Interviewer: Which surface of the target, a DUF2007 domain-containing protein from the Bacteroidota/Chlorobiota group, does this 63-residue minibinder cover?

The target sequence is: MPYCPICGYEYEEGIKICPDCNSPLEESEPLICFNCEDILPNKNIFCPHCGYIQTEFLSDEEDIMCEVHPDVEATGCCVICGKAVCSDCAVEHNGRLFCNKDEHIKISENWVVIFTTNLEYEAEMVKANLEGAGIPCMVFSQRDHAYGVTIGDMAIVNVMVQKTNLKEAQEYLNQINLFGENSEEEDN

The starting binder is: NLPGETEEERRMREMMEMMRFMMEHFGRKFRRMRRNGGSAQEFRRAMRAMLNFAIMIYKKYLQ

The predicted pose of the binder on its target:
Amino acid sequence: MPYCPICGYEYEEGIKICPDCNSPLEESEPLICFNCEDILPNKNIFCPHCGYIQTEFLSDEEDIMCEVHPDVEATGCCVICGKAVCSDCAVEHNGRLFCNKDEHIKISENWVVIFTTNLEYEAEMVKANLEGAGIPCMVFSQRDHAYGVTIGDMAIVNVMVQKTNLKEAQEYLNQINLFGENSEEEDN
Amino acid sequence: NLPGETEEERRMREMMEMMRFMMEHFGRKFRRMRRNGGSAQEFRRAMRAMLNFAIMIYKKYLQ
């Protein structure tokens, strides 16, 4: 069945474009997180939704170890900062993995991801412009961790803003159109 | 750090890489705006965005 690689919804045969995302539908089966069963946008080593490691995407000789206990394999990463955690280190809250920093659960409750990229330069440019507009933001990069070398292009870099500032931040980013296309129209 | 690279040399290299990215990214954007007839407001917004990024580079590497 055709599906949207952005939102993961499946559609009847004959539909070519996702009505919600305006993207071409794909005919292959979507990638599914073994833990939360949500759609994975690519072969993410850590599920971006729940944090659990997807070991089938690692080669047989690649291991990701807990950052606190280097002799123990990670079960996932903190969904906020990307810290690799084992079952002893992980704190689970609402089906999502966190590190032992209580602050990160509070961040998950009060902050939202406004921009996701695999290129740190892009995230830093977004951050610089949000801060230039007086909008506090945070960048969390999987590339800041030792495993970032192992997962390469699958590393996720998130820019987060406070939930209360989301609308203002979105409007500002749309206005300045940092990543505009070659077309004459601005993209959101 | 690269092999044999001091901390000061690493910071300079990183700064130059970020400045190259900035110039390439915004250079493409300005050329497209010129070709497509971008408004004065669009040019001012793009310039402000580039300035914000340049200020961040300065604060990070030169302060």

Designer: Two binder helices lie across a pair of helical stretches and an adjoining loop in the target. All structures and binding outcomes here are computed predictions, not measurements. Each candidate is built on, and compared with, the best design so far, called the reference.

Interviewer: What does p.Met18Gln do in the binder's first helix?

Designer: It ranks lower than the start. Met18 rests against target Tyr121, whereas the glutamine candidate has no reliable predicted placement. The aromatic ring probably favors a nonpolar neighbor here.

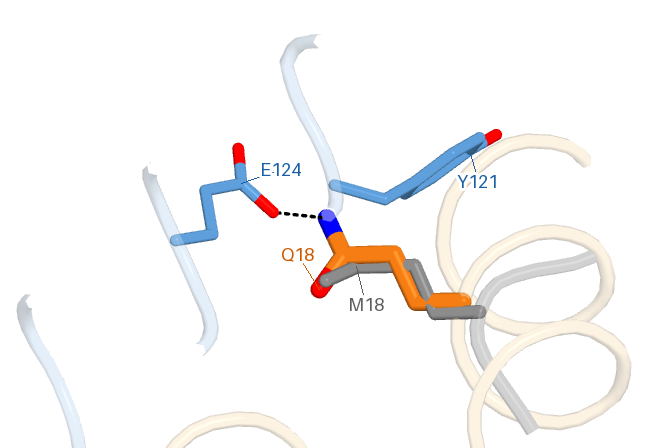
Binder change p.Met18Gln near target Tyr121 and Glu124, with the old side chain gray, the new one orange and target residues blue. Dashes in these pictures mark polar contacts in a single prediction; only those that persist from model to model count as bonds in the text.

Interviewer: And p.Phe21Asn, a turn along?

Designer: This scores above the reference and replaces it. Phe21 touches target Tyr121 and Met125, while the smaller, polar asparagine keeps only Tyr121. The contacts alone do not explain the gain.

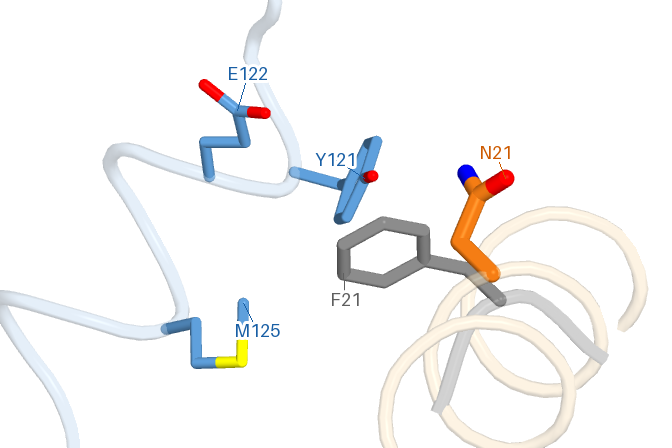
Binder change p.Phe21Asn with target Tyr121, Glu122 and Met125.

Interviewer: What about p.Phe26Tyr, in the same helix?

Designer: It is a far poorer predicted binder. Phe26 lies against target Met125, and with tyrosine the complex becomes uncertain. The added hydroxyl may be hard to accommodate in a nonpolar contact.

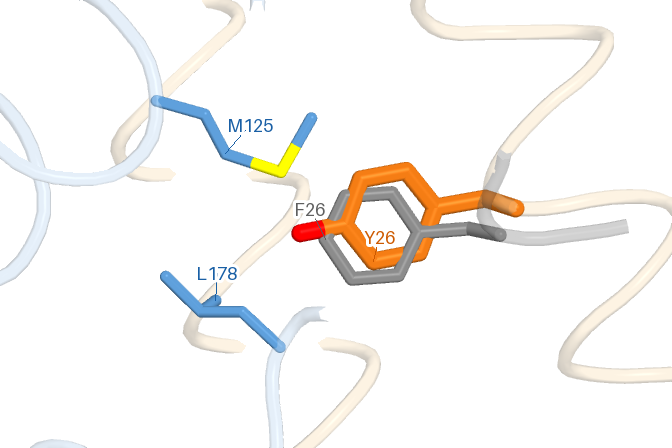
Binder change p.Phe26Tyr beside target Met125 and Leu178.

Interviewer: How does p.Asn21Asp fare?

Designer: It scores below the reference. Aspartate still meets target Tyr121, but binder Lys60 loses its salt bridge to target Glu124. A negative charge may be unwelcome near this acidic stretch of the target.

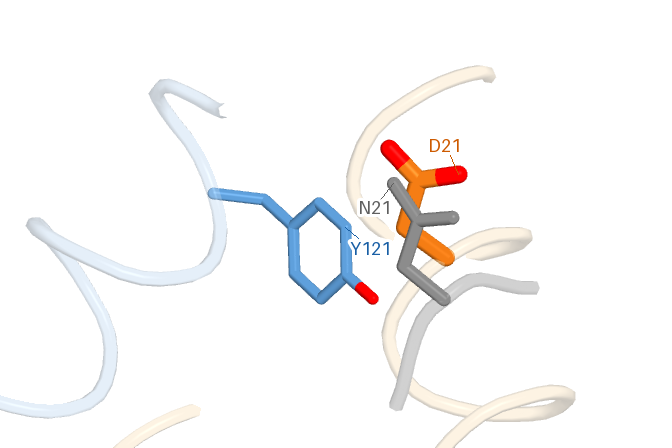
Binder change p.Asn21Asp beside target Tyr121.

Interviewer: In the second helix, what comes of p.Arg45Leu + p.Met56Pro?

Designer: The pair ranks far lower. In the reference, Arg45 contacts target Gln175 and Met56 contacts target Ala128; this candidate cannot be placed with confidence. Proline could disrupt the helix, but neither change is isolated.

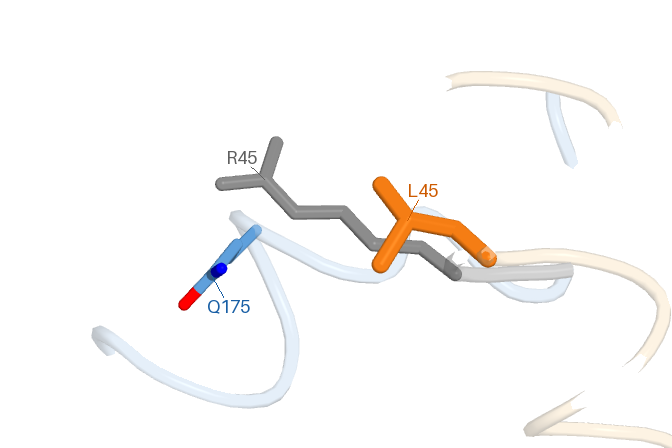
Binder change p.Arg45Leu with target Gln175.

Interviewer: And p.Lys29Leu, in the first helix?

Designer: It is predicted to diminish binding greatly. Lys29 hydrogen-bonds to the backbone of target Asn177, which leucine's side chain cannot do; it only grazes target Asn129. The binder shifts, losing hydrogen bonds from its His25 to target Leu178 and from its Ala49 to target Asn129. New contacts by binder Arg32 and Arg45 evidently do not compensate.

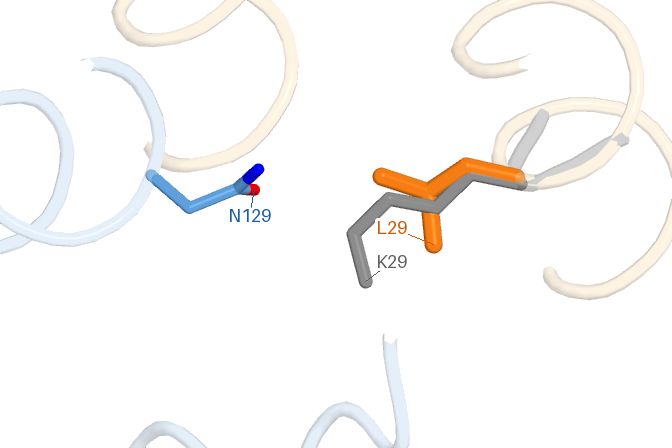
Binder change p.Lys29Leu near target Asn129, with the old binder laid onto the new pose.

Interviewer: What happens with p.Ala49Asp, in the second helix?

Designer: It is far inferior by the score. Ala49 hydrogen-bonds through its backbone to target Asn129, and aspartate leaves no dependable arrangement. So close an approach probably leaves little room for a larger, charged group.

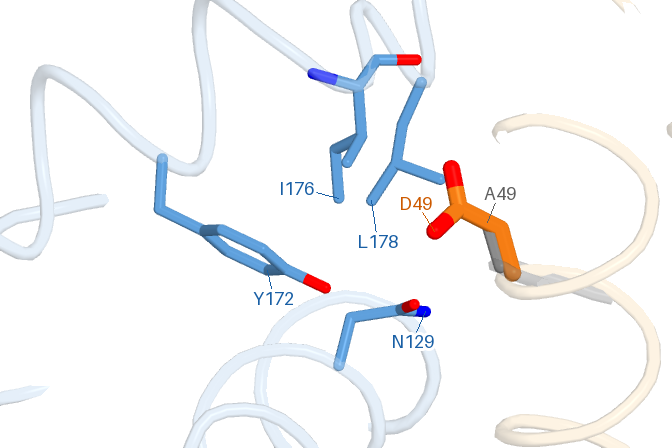
Binder change p.Ala49Asp laid onto the earlier pose, with target Asn129, Tyr172, Ile176 and Leu178.

Interviewer: And p.Ala49Val + p.Asn52Gln?

Designer: Together they score far below the reference. Both original residues hydrogen-bond to target Asn129, and the candidate's placement is uncertain. Branched valine may crowd the site, or the longer glutamine may misplace its amide; the effects cannot be separated.

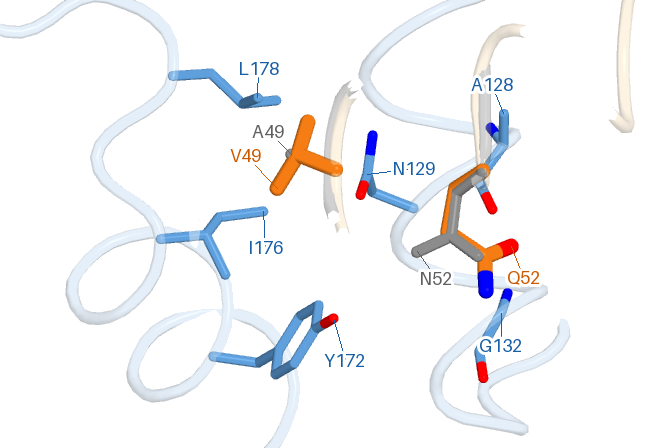
Binder changes p.Ala49Val + p.Asn52Gln laid onto the earlier pose, with target residues including Ala128, Asn129 and Ile176.

Interviewer: What does p.Met56Ser do?

Designer: It is predicted to boost binding and is carried forward. Serine sits against target Ala128, as methionine does. A short side chain may fit more easily against that helix, though the contact partner is unchanged.

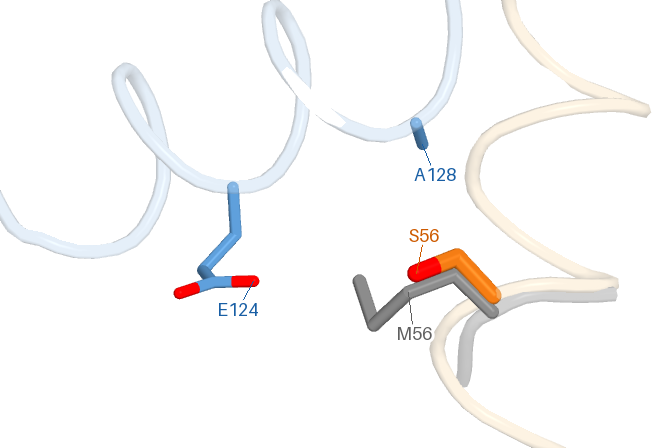
Binder change p.Met56Ser with target Glu124 and Ala128.

Interviewer: How about p.Lys29His + p.Phe53Leu, one in each helix?

Designer: That makes a much poorer predicted binder. In the reference, Lys29 bonds to target Asn177 and Phe53 spreads over target Tyr121, Glu124 and Met125. No trustworthy complex emerges with both replaced. Losing lysine's reach, the broad aromatic face, or both could be responsible.

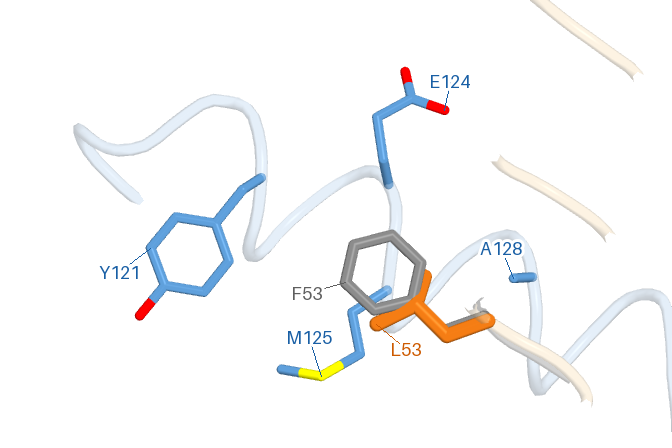
Binder change p.Phe53Leu laid onto the earlier pose, with target Tyr121, Glu124, Met125 and Ala128.

Interviewer: And p.Arg48Gln, in the second helix?

Designer: It ranks about level, so the reference stays. Arg48 only brushes target Asn129 and Tyr172, and glutamine brushes Asn129, suggesting this side chain contributes little.

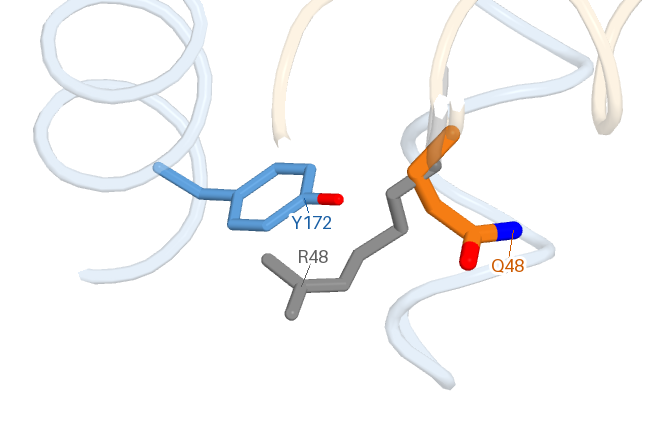
Binder change p.Arg48Gln near target Tyr172.

Interviewer: What does p.Phe26Tyr do now that the binder carries Ser56?

Designer: It again ranks far lower. This time tyrosine keeps the contact with target Met125, and binder Arg35 gains one with target Glu185. Those contacts do not account for the drop, though the hydroxyl remains a plausible cause.

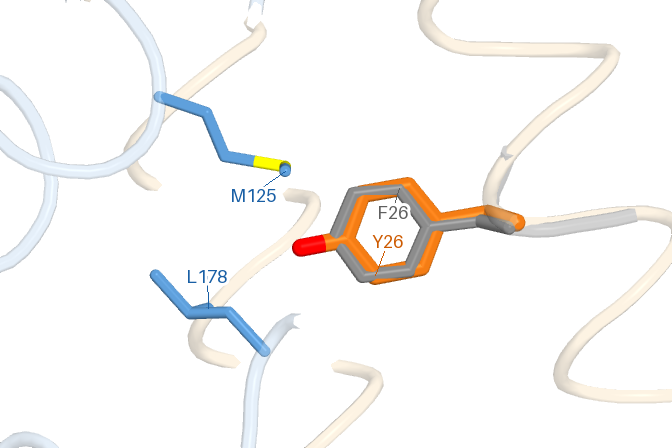
Binder change p.Phe26Tyr with target Met125 and Leu178.

Interviewer: What about p.Arg32Gln + p.Arg48Gln?

Designer: This candidate is superior by the score and becomes the reference. Arg32, in the first helix, has a salt bridge to target Glu181 and a hydrogen bond to its backbone; Gln32 merely skims target Gly180. Binder Gln48 stays marginal, near target Asn129. Since p.Arg48Gln alone is neutral, the gain probably involves position 32, although the lost contacts do not explain it.

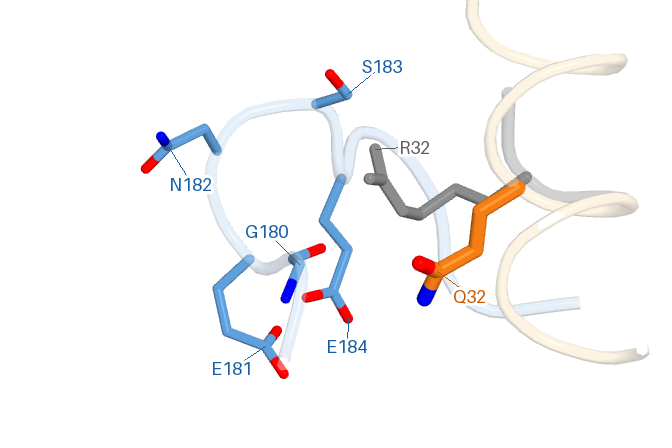
Binder change p.Arg32Gln beside target residues Gly180 through Glu184.

Interviewer: And p.Phe26Asn + p.Arg45Tyr?

Designer: They are predicted to diminish binding sharply. The reference sets Phe26 against target Met125 and Arg45 against target Gln175, while this candidate has no convincing placement. A polar residue at 26 may be costly, as tyrosine there suggests, but position 45 could also contribute.

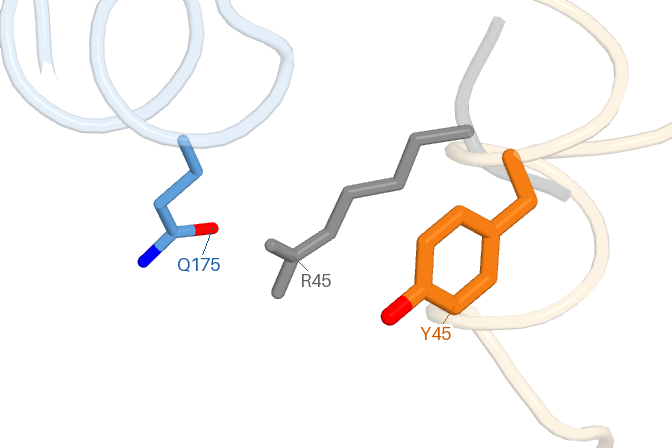
Binder change p.Arg45Tyr beside target Gln175.

Interviewer: How does p.Lys60Gln fare, near the end of the second helix?

Designer: It scores far below the reference. Lysine's salt bridge to target Glu124 disappears, glutamine finds no lasting partner, and the binder shifts. The charge pair seems to help hold it in position.

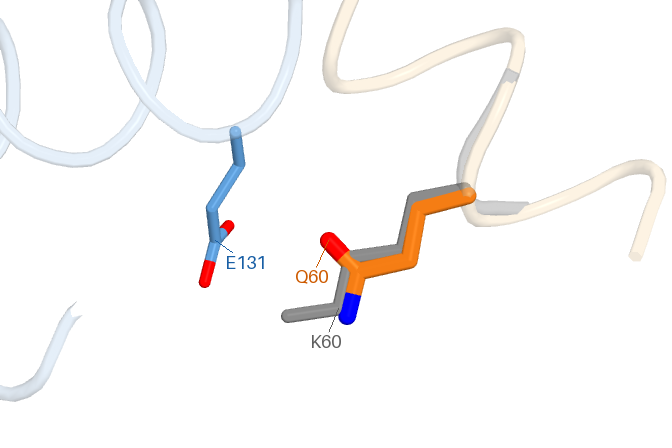
Binder change p.Lys60Gln near target Glu131, with the old binder laid onto the new pose.

Interviewer: What comes of p.Ala49Gln?

Designer: It ranks much lower. Glutamine touches target Asn129 and Leu178 and hydrogen-bonds to the backbone of Ile176, and further contacts appear elsewhere. However, the backbone bond to Asn129 is gone, and binder Arg45 leaves target Gln175. Like the aspartate result, this suggests that small size matters more here than extra contacts.

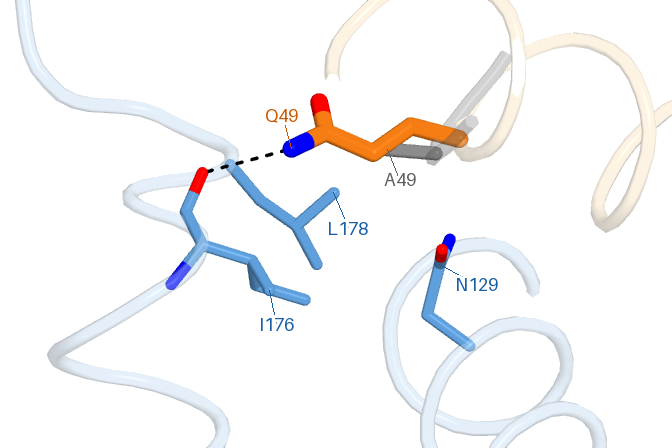
Binder change p.Ala49Gln with target Asn129, Ile176 and Leu178.

Interviewer: And p.His25Val, in the first helix?

Designer: It is inferior by the score. Valine retains the packing against target Met125 and Phe179 but cannot supply histidine's hydrogen bond to the Leu178 backbone. Binder Phe53, Ser56 and Lys60 also lose contacts with target Tyr121, Ala128 and Glu124, respectively, so that bond may steady the wider interface.

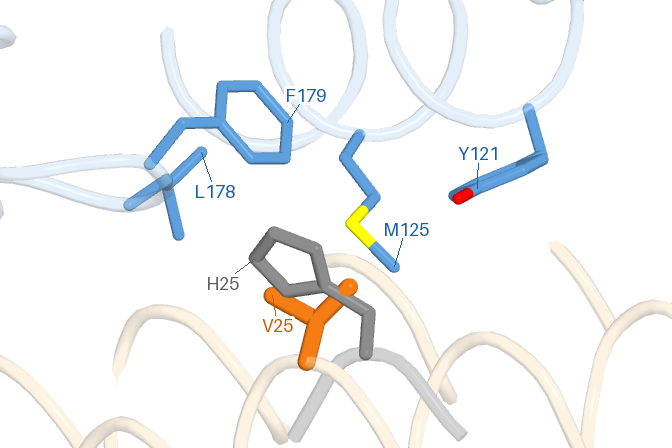
Binder change p.His25Val with target Tyr121, Met125, Leu178 and Phe179.

Interviewer: Which design ranks highest overall?

Designer: The one carrying p.Phe21Asn + p.Arg32Gln + p.Arg48Gln + p.Met56Ser. It scores far above the start, with a confidently predicted interface.

Its sequence is: NLPGETEEERRMREMMEMMRNMMEHFGRKFRQMRRNGGSAQEFRRAMQAMLNFAISIYKKYLQ

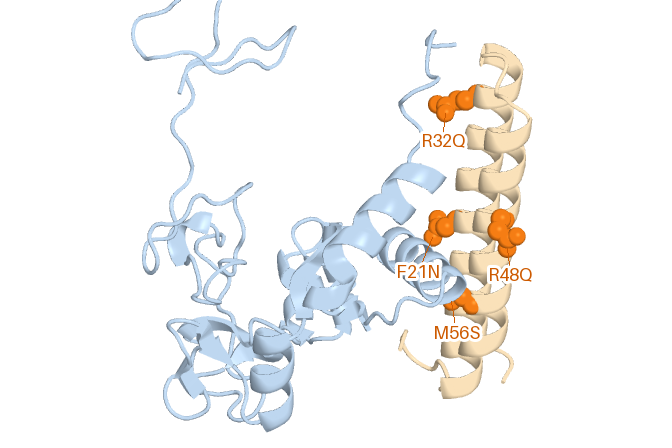
The whole final complex, with the target pale blue, the binder pale orange and side chains that differ from the start as orange spheres.

Interviewer: What does this target want from a binder?

Designer: The predictions favor nonpolar packing from binder Met18, Phe26 and Phe53 around target Tyr121 and Met125. They also favor specific polar links: binder His25 and Lys29 to the target's loop backbone, binder Asn52 and the Ala49 backbone to target Asn129, and a positive binder Lys60 opposite target Glu124. The case for Asn52, Phe53 and Arg45 is less direct, since they change only in pairs.

On the binder, smaller neutral polar residues are preferred at 21 and 56, and glutamines suit the fringe at 32 and 48. The predictions argue against enlarging Ala49, adding a hydroxyl to Phe26, placing glutamine at 18 or an acid at 21, and removing the bonding groups at 25, 29 or 60. Proline within the second helix is probably best avoided too.